The target is the HPt domain-containing protein from Candidatus Lambdaproteobacteria, and the binder is a nanobody. Residues are numbered sequentially along each chain shown.

Target sequence: MTVNKEEILSGIADAAERMGLETEDLISMIDEVLDDCINKVGRMREAAAAQDSAKLSAIGHDIKGSALNYGIVPPSAIAKDIEVRGIAAANRIDELDHLLKLIRGFGISE

Starting nanobody, the first working design: QVQLVETGGGLVQPGGSLRLSCTASGFTSDFRFMTWYRQAPGKQRELVAVIRLRDGKTNYTDSVRGRFTISRDNTKNMVYLQMNSLKPEDTAVYYCNVNSGMSWGQGTQVTVSS

The two are predicted to dock like this:
């Protein structure tokens, strides 16, 4: 799955509008949000290795919520799939990790 | 590490009022905004209210506008949600958040029922 920086920025602007905030209010935090999500993917891998479907689903819920709040839509769809299907979607953890790191590489908060 | 504790929920009759409180601790960065969300059974978590800390600008979801008021303590580590004219559709677990979404507390249950 691939995305470009412009698509991500548009989603962030939409989220800011829904919250009644300026886009710049969210932009300054995006890199921190992405780093936090990437850290949580590490915990997804641990939950998957332990075959702990409930924990995996809970982490998916957390990543989905954080991503959607900031308008980072493409990772939130993968996180939702993991939330809903748990272990059955464990094969998507690498896909989620890759996408988050790709977006992190845009340097949006710089 | 941010810790969020929501309190003030309870059972109330339609038309009643509740005041929710949120304590945020363990956070070392300046807060930029504070939010309340809610999640009703079988539904997704939805934004209720937001306050931008630099100037106090607020926004609310349409269903609570004019009935709910978000505010904060002068210490910047406490946020409140005053809920007036409560309706059964306000029944949900309410969550607070700082800088929107990095950590979630346990929430506080609000039940509006006659």
């Amino acid at each position: 799955m691939t995305v470009n920086k412009e698509e991500i920025l548009s989603g962030i602007a939409d989220a800011a509008e829904r919250m009644g905030l300026e886009t710049e209010d969210l932009i300054s935090m995006i890199d921190e949000v992405l780093d936090d999500c990437i850290n949580k993917v590490g915990r997804m891998r641990e939950a998957a290795a332990a075959q702990d479907s409930a924990k995996l689903s809970a982490i998916g819920h957390d990543i989905k919520g954080s991503a959607l709040n900031y308008g980072i839509v493409p990772p939130s769809a993968i996180a939702k799939d993991i939330e809903v299907r748990g272990i059955a979607a464990a094969n998507r953890i690498d896909e989620l990790d890759h996408l988050l790191k790709l977006i992190r590489g845009f340097g949006i908060s710089e | 590490q941010v810790q969020l504790v929501e309190t003030g929920g309870g059972l109330v009759q339609p038309g009643g009022s509740l005041r929710l409180s949120c304590t945020a601790s363990g956070f070392t960065s300046d807060f930029r905004f504070m939010t309340w969300y809610r999640q009703a059974p079988g539904k997704q978590r939805e934004l209720v209210a937001v306050i931008r800390l630099r100037d106090g600008k607020t926004n609310y979801t349409d269903s609570v506008r004019g009935r709910f008021t978000i505010s904060r303590d002068n210490t910047k580590n406490m946020v409140y949600l005053q809920m007036n004219s409560l309706k059964p559709e306000d029944t949900a677990v309410y969550y607070c958040n700082v800088n929107s979404g990095m950590s979630w507390g346990q929430g506080t249950q609000v039940t509006v029922s006659s």

The structures were modelled, and each change in binding was predicted from computation, not measured in an experiment.

The first variant carried F to R at position 33, in CDR1. In the working design, F33 lay against M19, L21 and L26 of the target, a greasy patch. F to R at position 33, applied to this binder, was predicted to yield a looser binder of the target, so the working design stayed as it was. The model did not settle on a placement for R33, so its contacts cannot be read. A likely reason is that a charged side chain gains little from a nonpolar patch.

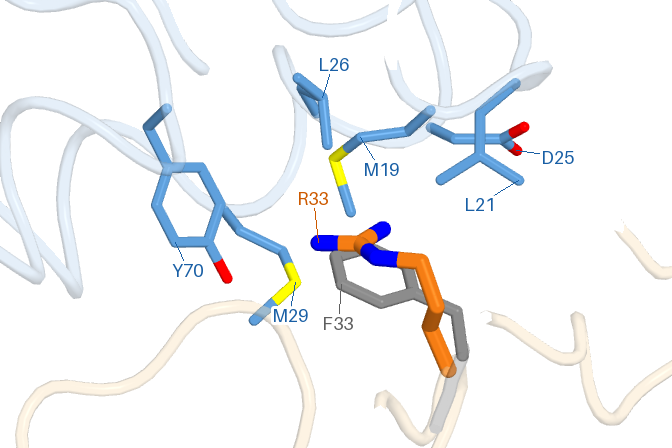
F to R at position 33, with the variant laid onto the earlier pose: the old side chain is gray, the new one orange, and the target's residues, including M19, L21 and L26, are blue. Throughout, dashed lines are the polar contacts of just the one model drawn; only those that persist from model to model count as bonds in the text.

The next variant combined three substitutions: D to Y at position 30 in CDR1, R to K at position 52 in CDR2, and G to F at position 101 in CDR3. D30 had no steady contact with the target. R52 lay against L21 and formed a salt bridge with D25, while the backbone of G101 hydrogen-bonded to S66. With these three substitutions, this binder was predicted to grip the target far better, and the variant became the working design. F101 now lay against M29, E32, V33, D36, S66 and Y70 while keeping its backbone hydrogen bond to S66. Y30 made only slight contact with M29 and E32, and K52 kept both of R52's interactions. The broad new surface of F101 probably helped, but the three changes were not separated here.

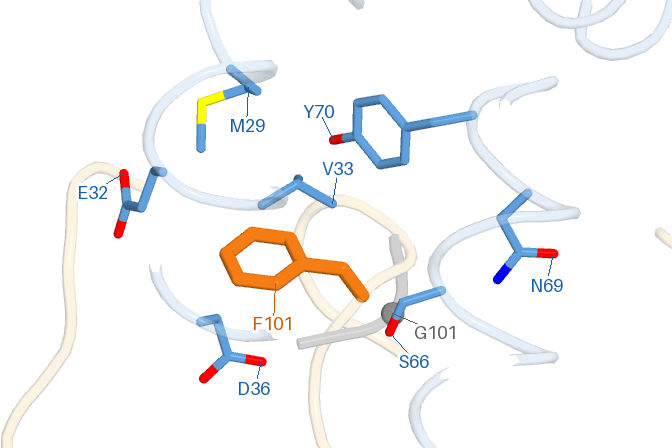
G to F at position 101, with M29, E32, V33, D36, S66, N69 and Y70 of the target.

Position 33 came up again, this time as F to S. F33 still rested against the target's M19, L21 and L26. The predicted verdict on F to S at position 33 was strongly reduced binding, and the working design was kept. S33 had no reliable modelled placement. Serine is small and polar, so it probably could not fill the space that the phenyl ring had covered.

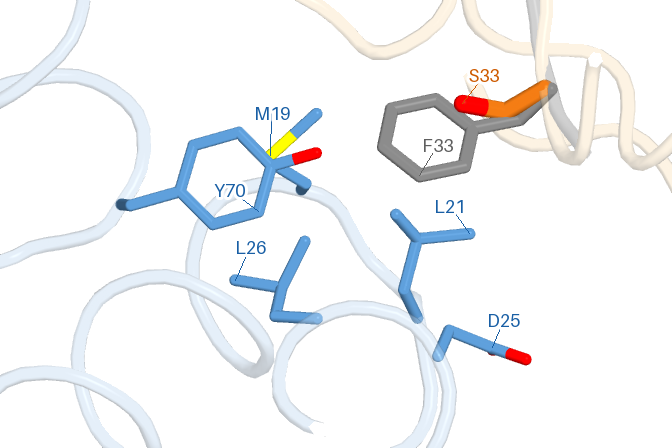
F to S at position 33, with the variant laid onto the earlier pose, beside M19, L21, D25, L26 and Y70 of the target.

Another triple variant brought R to H at position 32 in CDR1, K to Y at position 57 in CDR2, and S to T at position 100 in CDR3. R32 hydrogen-bonded to the target's S28 and lay against M29. K57 only grazed E22. S100 sat against N69 and hydrogen-bonded to it through its backbone. These substitutions, applied together to this binder, were predicted to yield a much looser binder of the target, and the working design did not change. None of the three new residues was placed with confidence. Losing R32's contacts may have contributed, but the variant cannot show which substitution did the harm.

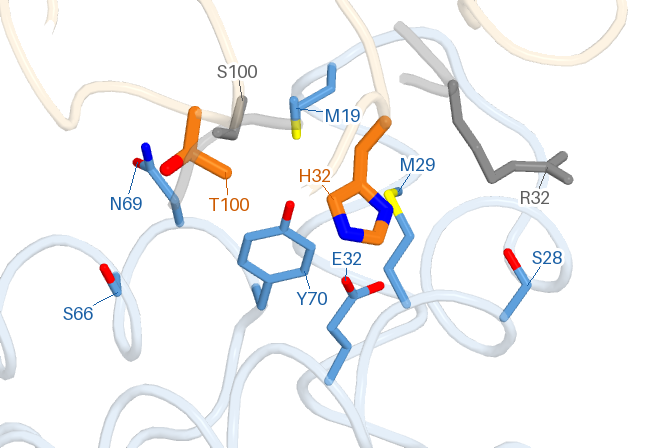
R to H at position 32 and S to T at position 100, near S28, M29, N69 and Y70 of the target.

Next came K to P at position 57 alone, where the lysine made only that light contact with E22. With K to P at position 57, this binder was predicted to grip the target about the same, and the working design was retained. P57 had no steady contact. Nearby, N59 lost its hydrogen bond to the backbone of M19, while T58 gained one there and also touched G20; Y37 gained a hydrogen bond to N69. These gains and losses may roughly have balanced.

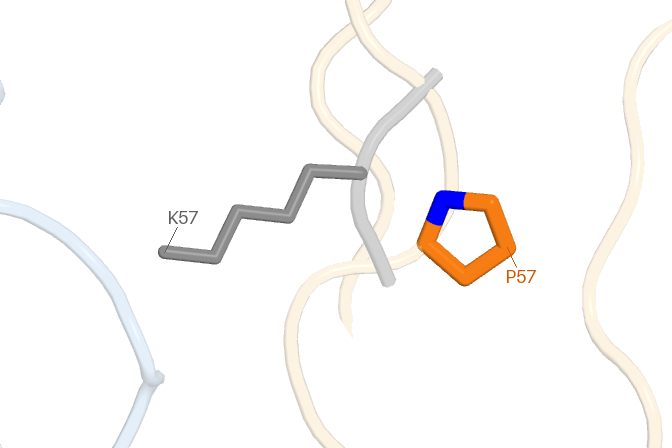
K to P at position 57, with the old binder laid onto the new pose; no target residue lies close enough to be drawn.

At position 52, K was changed to L. K52 had lain along the target's L21 and formed a salt bridge with D25. The predicted verdict on K to L at position 52 was strongly reduced binding, and the lysine stayed in the working design. L52 still touched L21 and D25, but an uncharged side chain cannot form the salt bridge, which is the likeliest reason for the loss. The pose also shifted, and F101 lost its contacts with D36 and S66.

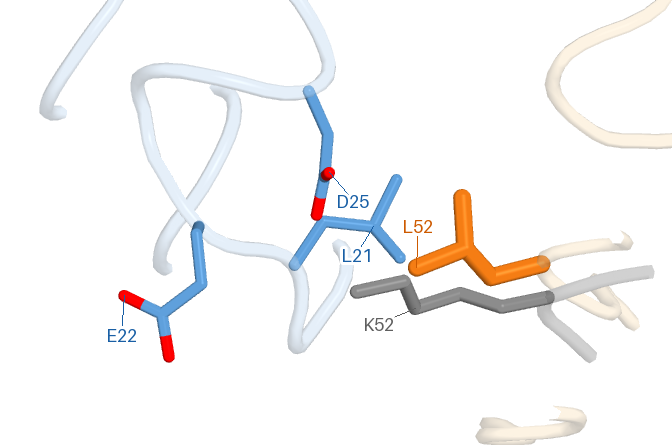
K to L at position 52, with L21, E22 and D25 of the target.

Position 102, in CDR3, then went from M to G. M102 had touched E32 and V33 in the starting nanobody, but in the working design it had no steady contact. M to G at position 102, applied to this binder, was predicted to yield a tighter binder of the target, and G102 was carried forward. The backbone of G102 now hydrogen-bonded to the target's K40. Having no side chain, glycine may have let the backbone come close enough for this.

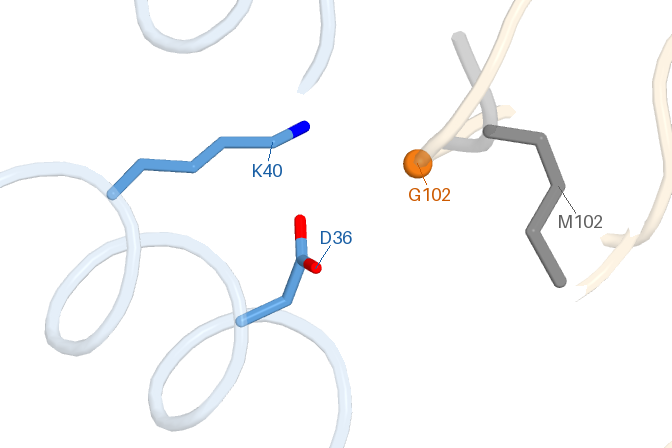
M to G at position 102, with D36 and K40 of the target.

The following variant put R back at position 52 in place of K. K52 was in contact with L21 and D25 and held its salt bridge with D25. With K to R at position 52, this binder was predicted to grip the target better, and R52 joined the working design. R52 kept the salt bridge and the contact with L21. Both side chains are positively charged, but arginine's larger charged group may suit this spot better; the contacts alone do not account for the gain.

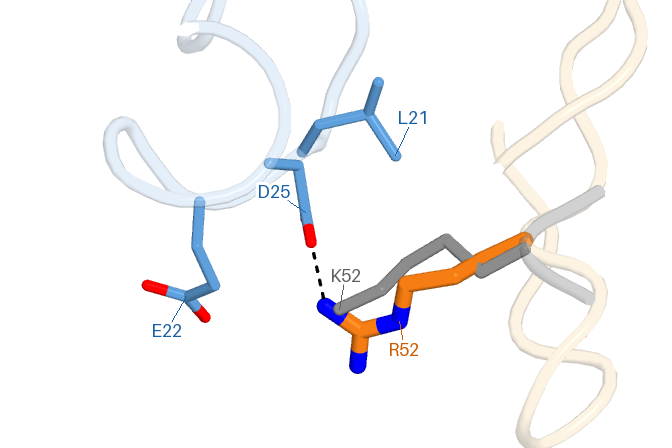
K to R at position 52, with L21, E22 and D25 of the target.

F33 was then replaced by I, a side chain that is also nonpolar but lacks a ring. The phenylalanine was still lying against M19, L21 and L26. The predicted verdict on F to I at position 33 was reduced binding, and F33 was kept. I33 touched only L21, and the hydrogen bond from G102's backbone to K40 disappeared. The smaller, non-aromatic side chain probably covered too little of the patch.

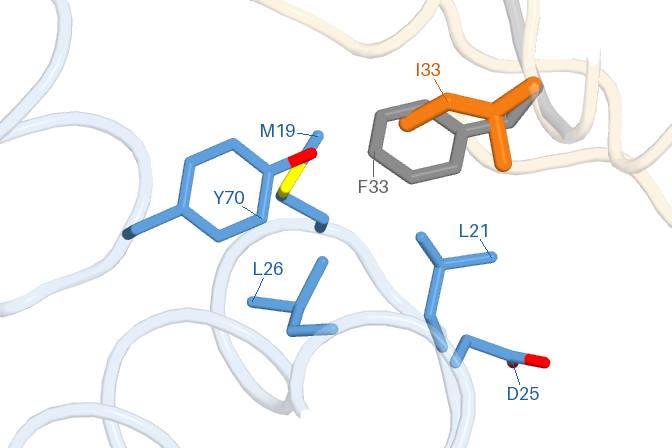
F to I at position 33, with M19, L21, D25, L26 and Y70 of the target.

At position 100, S was changed to L. S100 touched the target's N69 and hydrogen-bonded to it through its backbone. S to L at position 100, applied to this binder, was predicted to yield a looser binder of the target, so the serine remained. L100 kept the backbone hydrogen bond and reached M19 and Y70 as well as N69. Elsewhere, however, F33 and V50 lost contact with M19, and Y37 lost contact with N69. The bulkier side chain may have disturbed its neighbors more than its own contacts repaid.

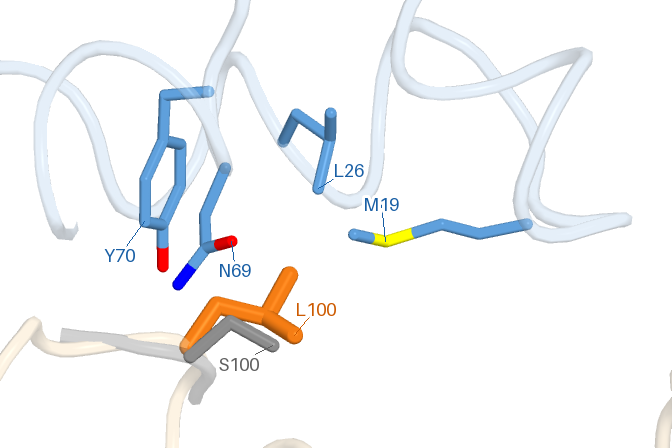
S to L at position 100, with M19, L26, N69 and Y70 of the target.

The same serine, with the same contacts to N69, was next changed to H. With S to H at position 100, this binder was predicted to grip the target far worse, and S100 stayed. H100 touched M19, N69 and Y70, kept the backbone hydrogen bond and added one from its side chain to the backbone of N69. Against that, Y37 lost contact with N69, V50 lost contact with L21, and G102 exchanged its backbone hydrogen bond to K40 for one to S66. Size may again have been the problem, though the contacts do not explain so large a loss.

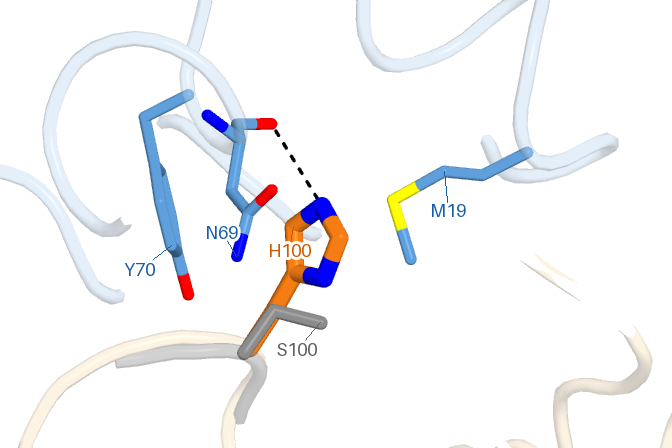
S to H at position 100, with M19, N69 and Y70 of the target.

F to L at position 101 tested the aromatic ring in CDR3 by itself. F101 lay against M29, E32, V33, D36, S66 and Y70. The predicted verdict on F to L at position 101 was strongly reduced binding, and the phenylalanine was retained. L101 touched only M29 and E32. It is also nonpolar, so the loss probably reflects the smaller surface of a side chain without a ring.

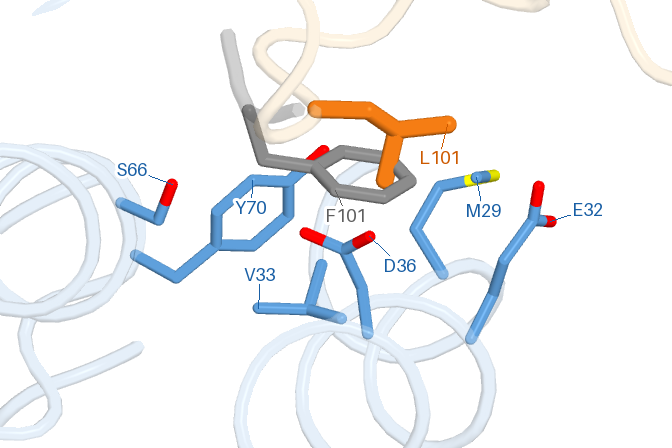
F to L at position 101, with M29, E32, V33, D36, S66 and Y70 of the target.

Three substitutions then came together: Y to D at position 30, D to N at position 55 in CDR2, and G to F at position 102. Y30 lightly touched M29 and E32, D55 had no steady contact, and G102's backbone hydrogen-bonded to K40. These substitutions, applied to this binder, were predicted to yield a much looser binder of the target, and all three original residues were kept. D30 only brushed M29, N55 touched nothing steadily, and F102 made slight contact with E32 and S66 without the bond to K40. S29 gained a hydrogen bond to E32, and R52 gained contact with D25. Losing the K40 bond may have mattered, but the effects cannot be divided among the three.

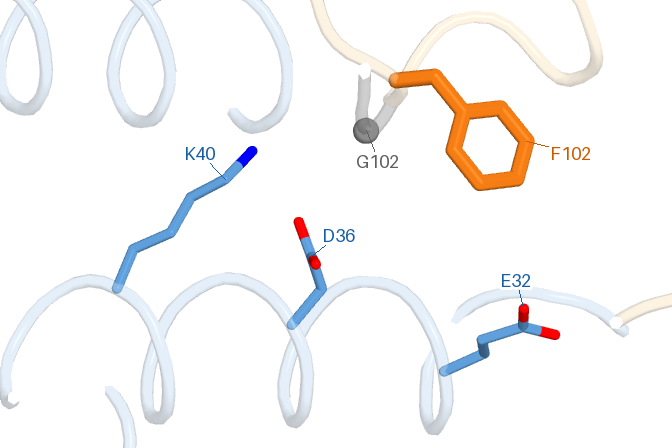
G to F at position 102, with E32, D36 and K40 of the target.

G102 was next changed to D on its own, putting a negative charge where the backbone had bonded to K40. With G to D at position 102, this binder was predicted to grip the target far worse, and the glycine stayed. The model gave no dependable position for D102. Opposite charge to K40 evidently did not rescue the predicted binding, and the target's acidic D36 and D62 nearby may have been unfavorable.

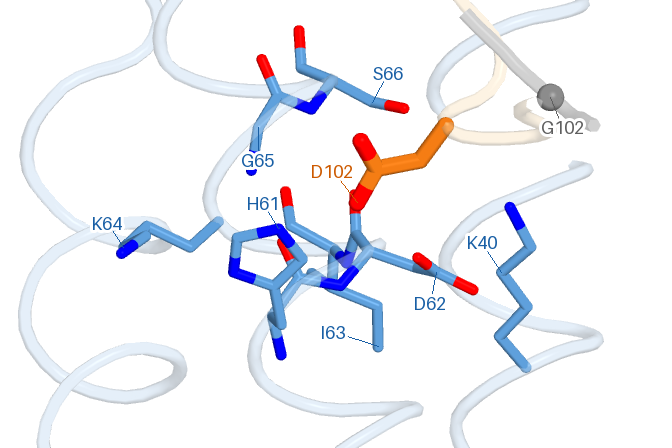
G to D at position 102, with the variant laid onto the earlier pose, near K40, H61, D62 and S66 of the target.

At position 30, Y was exchanged for W, another aromatic residue. Y30 had only light contact with M29 and E32. The predicted verdict on Y to W at position 30 was essentially unchanged binding, and the working design kept its tyrosine. W30 touched the same two residues just as lightly, so the extra size probably found little more to cover.

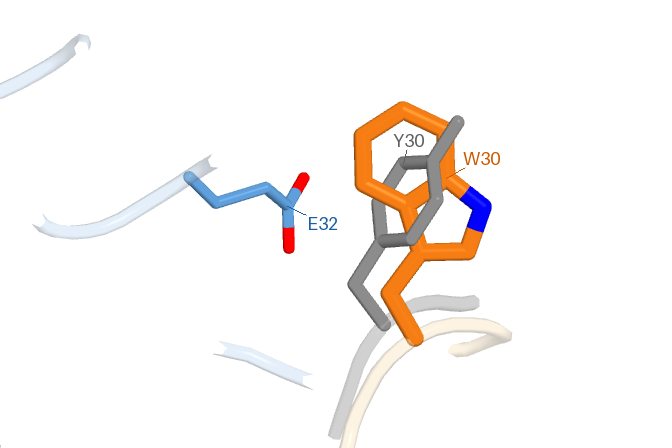
Y to W at position 30, with E32 of the target.

G to Q at position 102 introduced a longer, uncharged polar side chain in place of the glycine whose backbone bonded to K40. This substitution, applied to this binder, was predicted to yield a much looser binder of the target, and G102 was retained. Q102 lay against D62 and G65, but the bond to K40 was gone, Y37 lost contact with N69, and F101 lost contact with E32 and D36. The added bulk probably displaced more useful contacts.

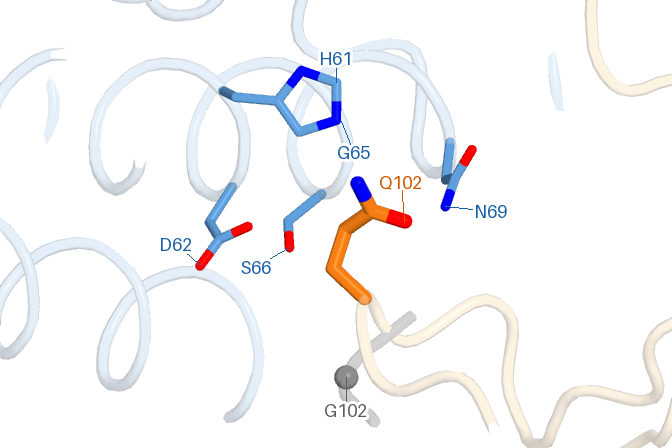
G to Q at position 102, with the old binder laid onto the new pose, near H61, D62, G65, S66 and N69 of the target.

Finally, G102 was changed to I, a branched nonpolar residue, with the same bond to K40 at stake. With G to I at position 102, this binder was predicted to grip the target worse, and the working design stood. I102 had no steady contact and the K40 bond was lost, while Y30 made firmer contact with M29 and E32. A bulky side chain at 102 probably hindered the backbone's approach.

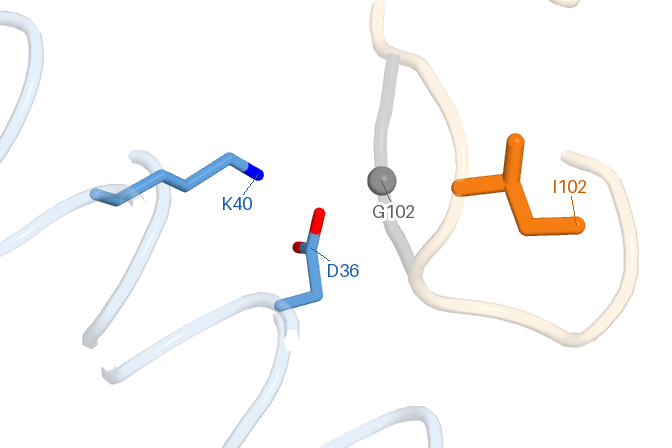
G to I at position 102, with D36 and K40 of the target.

The best design overall was therefore the one carrying Y30, F101 and G102, with R52 as in the starting nanobody. It was predicted to bind far better than the start.

Final sequence: QVQLVETGGGLVQPGGSLRLSCTASGFTSYFRFMTWYRQAPGKQRELVAVIRLRDGKTNYTDSVRGRFTISRDNTKNMVYLQMNSLKPEDTAVYYCNVNSFGSWGQGTQVTVSS

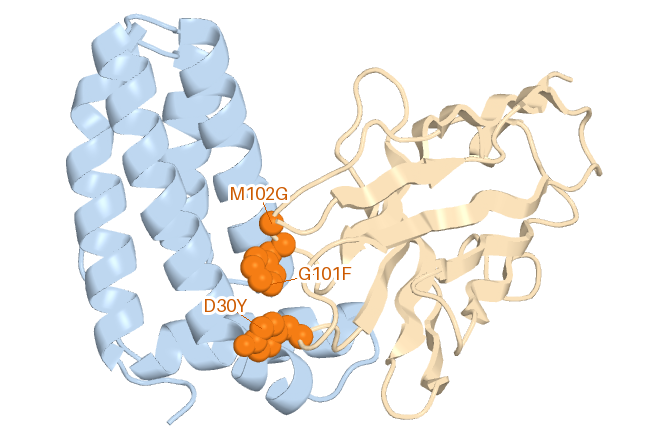
The whole final complex, with the target pale blue, the binder pale orange, and the side chains that differ from the start shown as orange spheres.

For this target, the predictions favor a binder that pairs two aromatic anchors with one well-placed positive charge. Position 33 needs phenylalanine against M19, L21 and L26; arginine, serine and isoleucine were all predicted to be worse. Position 101 favors phenylalanine, which spans M29, V33 and Y70 and the neighboring polar residues, and leucine was a poor substitute. Position 52 needs a positive charge facing D25, with arginine favored over lysine and leucine much worse. Position 102 favors glycine, whose backbone can reach K40. Methionine, aspartate, glutamine and isoleucine were each predicted to be weaker there, and phenylalanine also fared badly, though alongside other changes. Position 100 favors a small serine beside N69, since leucine and histidine lowered predicted binding despite adding contacts of their own.

Other positions are less demanding or less certain. Tyrosine and tryptophan were predicted to be equivalent at position 30, and proline was tolerated at 57. R32's contacts with S28 and M29 look worth keeping, but histidine there was tried only with other substitutions. The things to avoid are polar or undersized replacements for the aromatic anchors, loss of the charge at 52, and side chains at 102 that cost the backbone its bond to K40. A new contact is not enough in itself if it disturbs those already in place.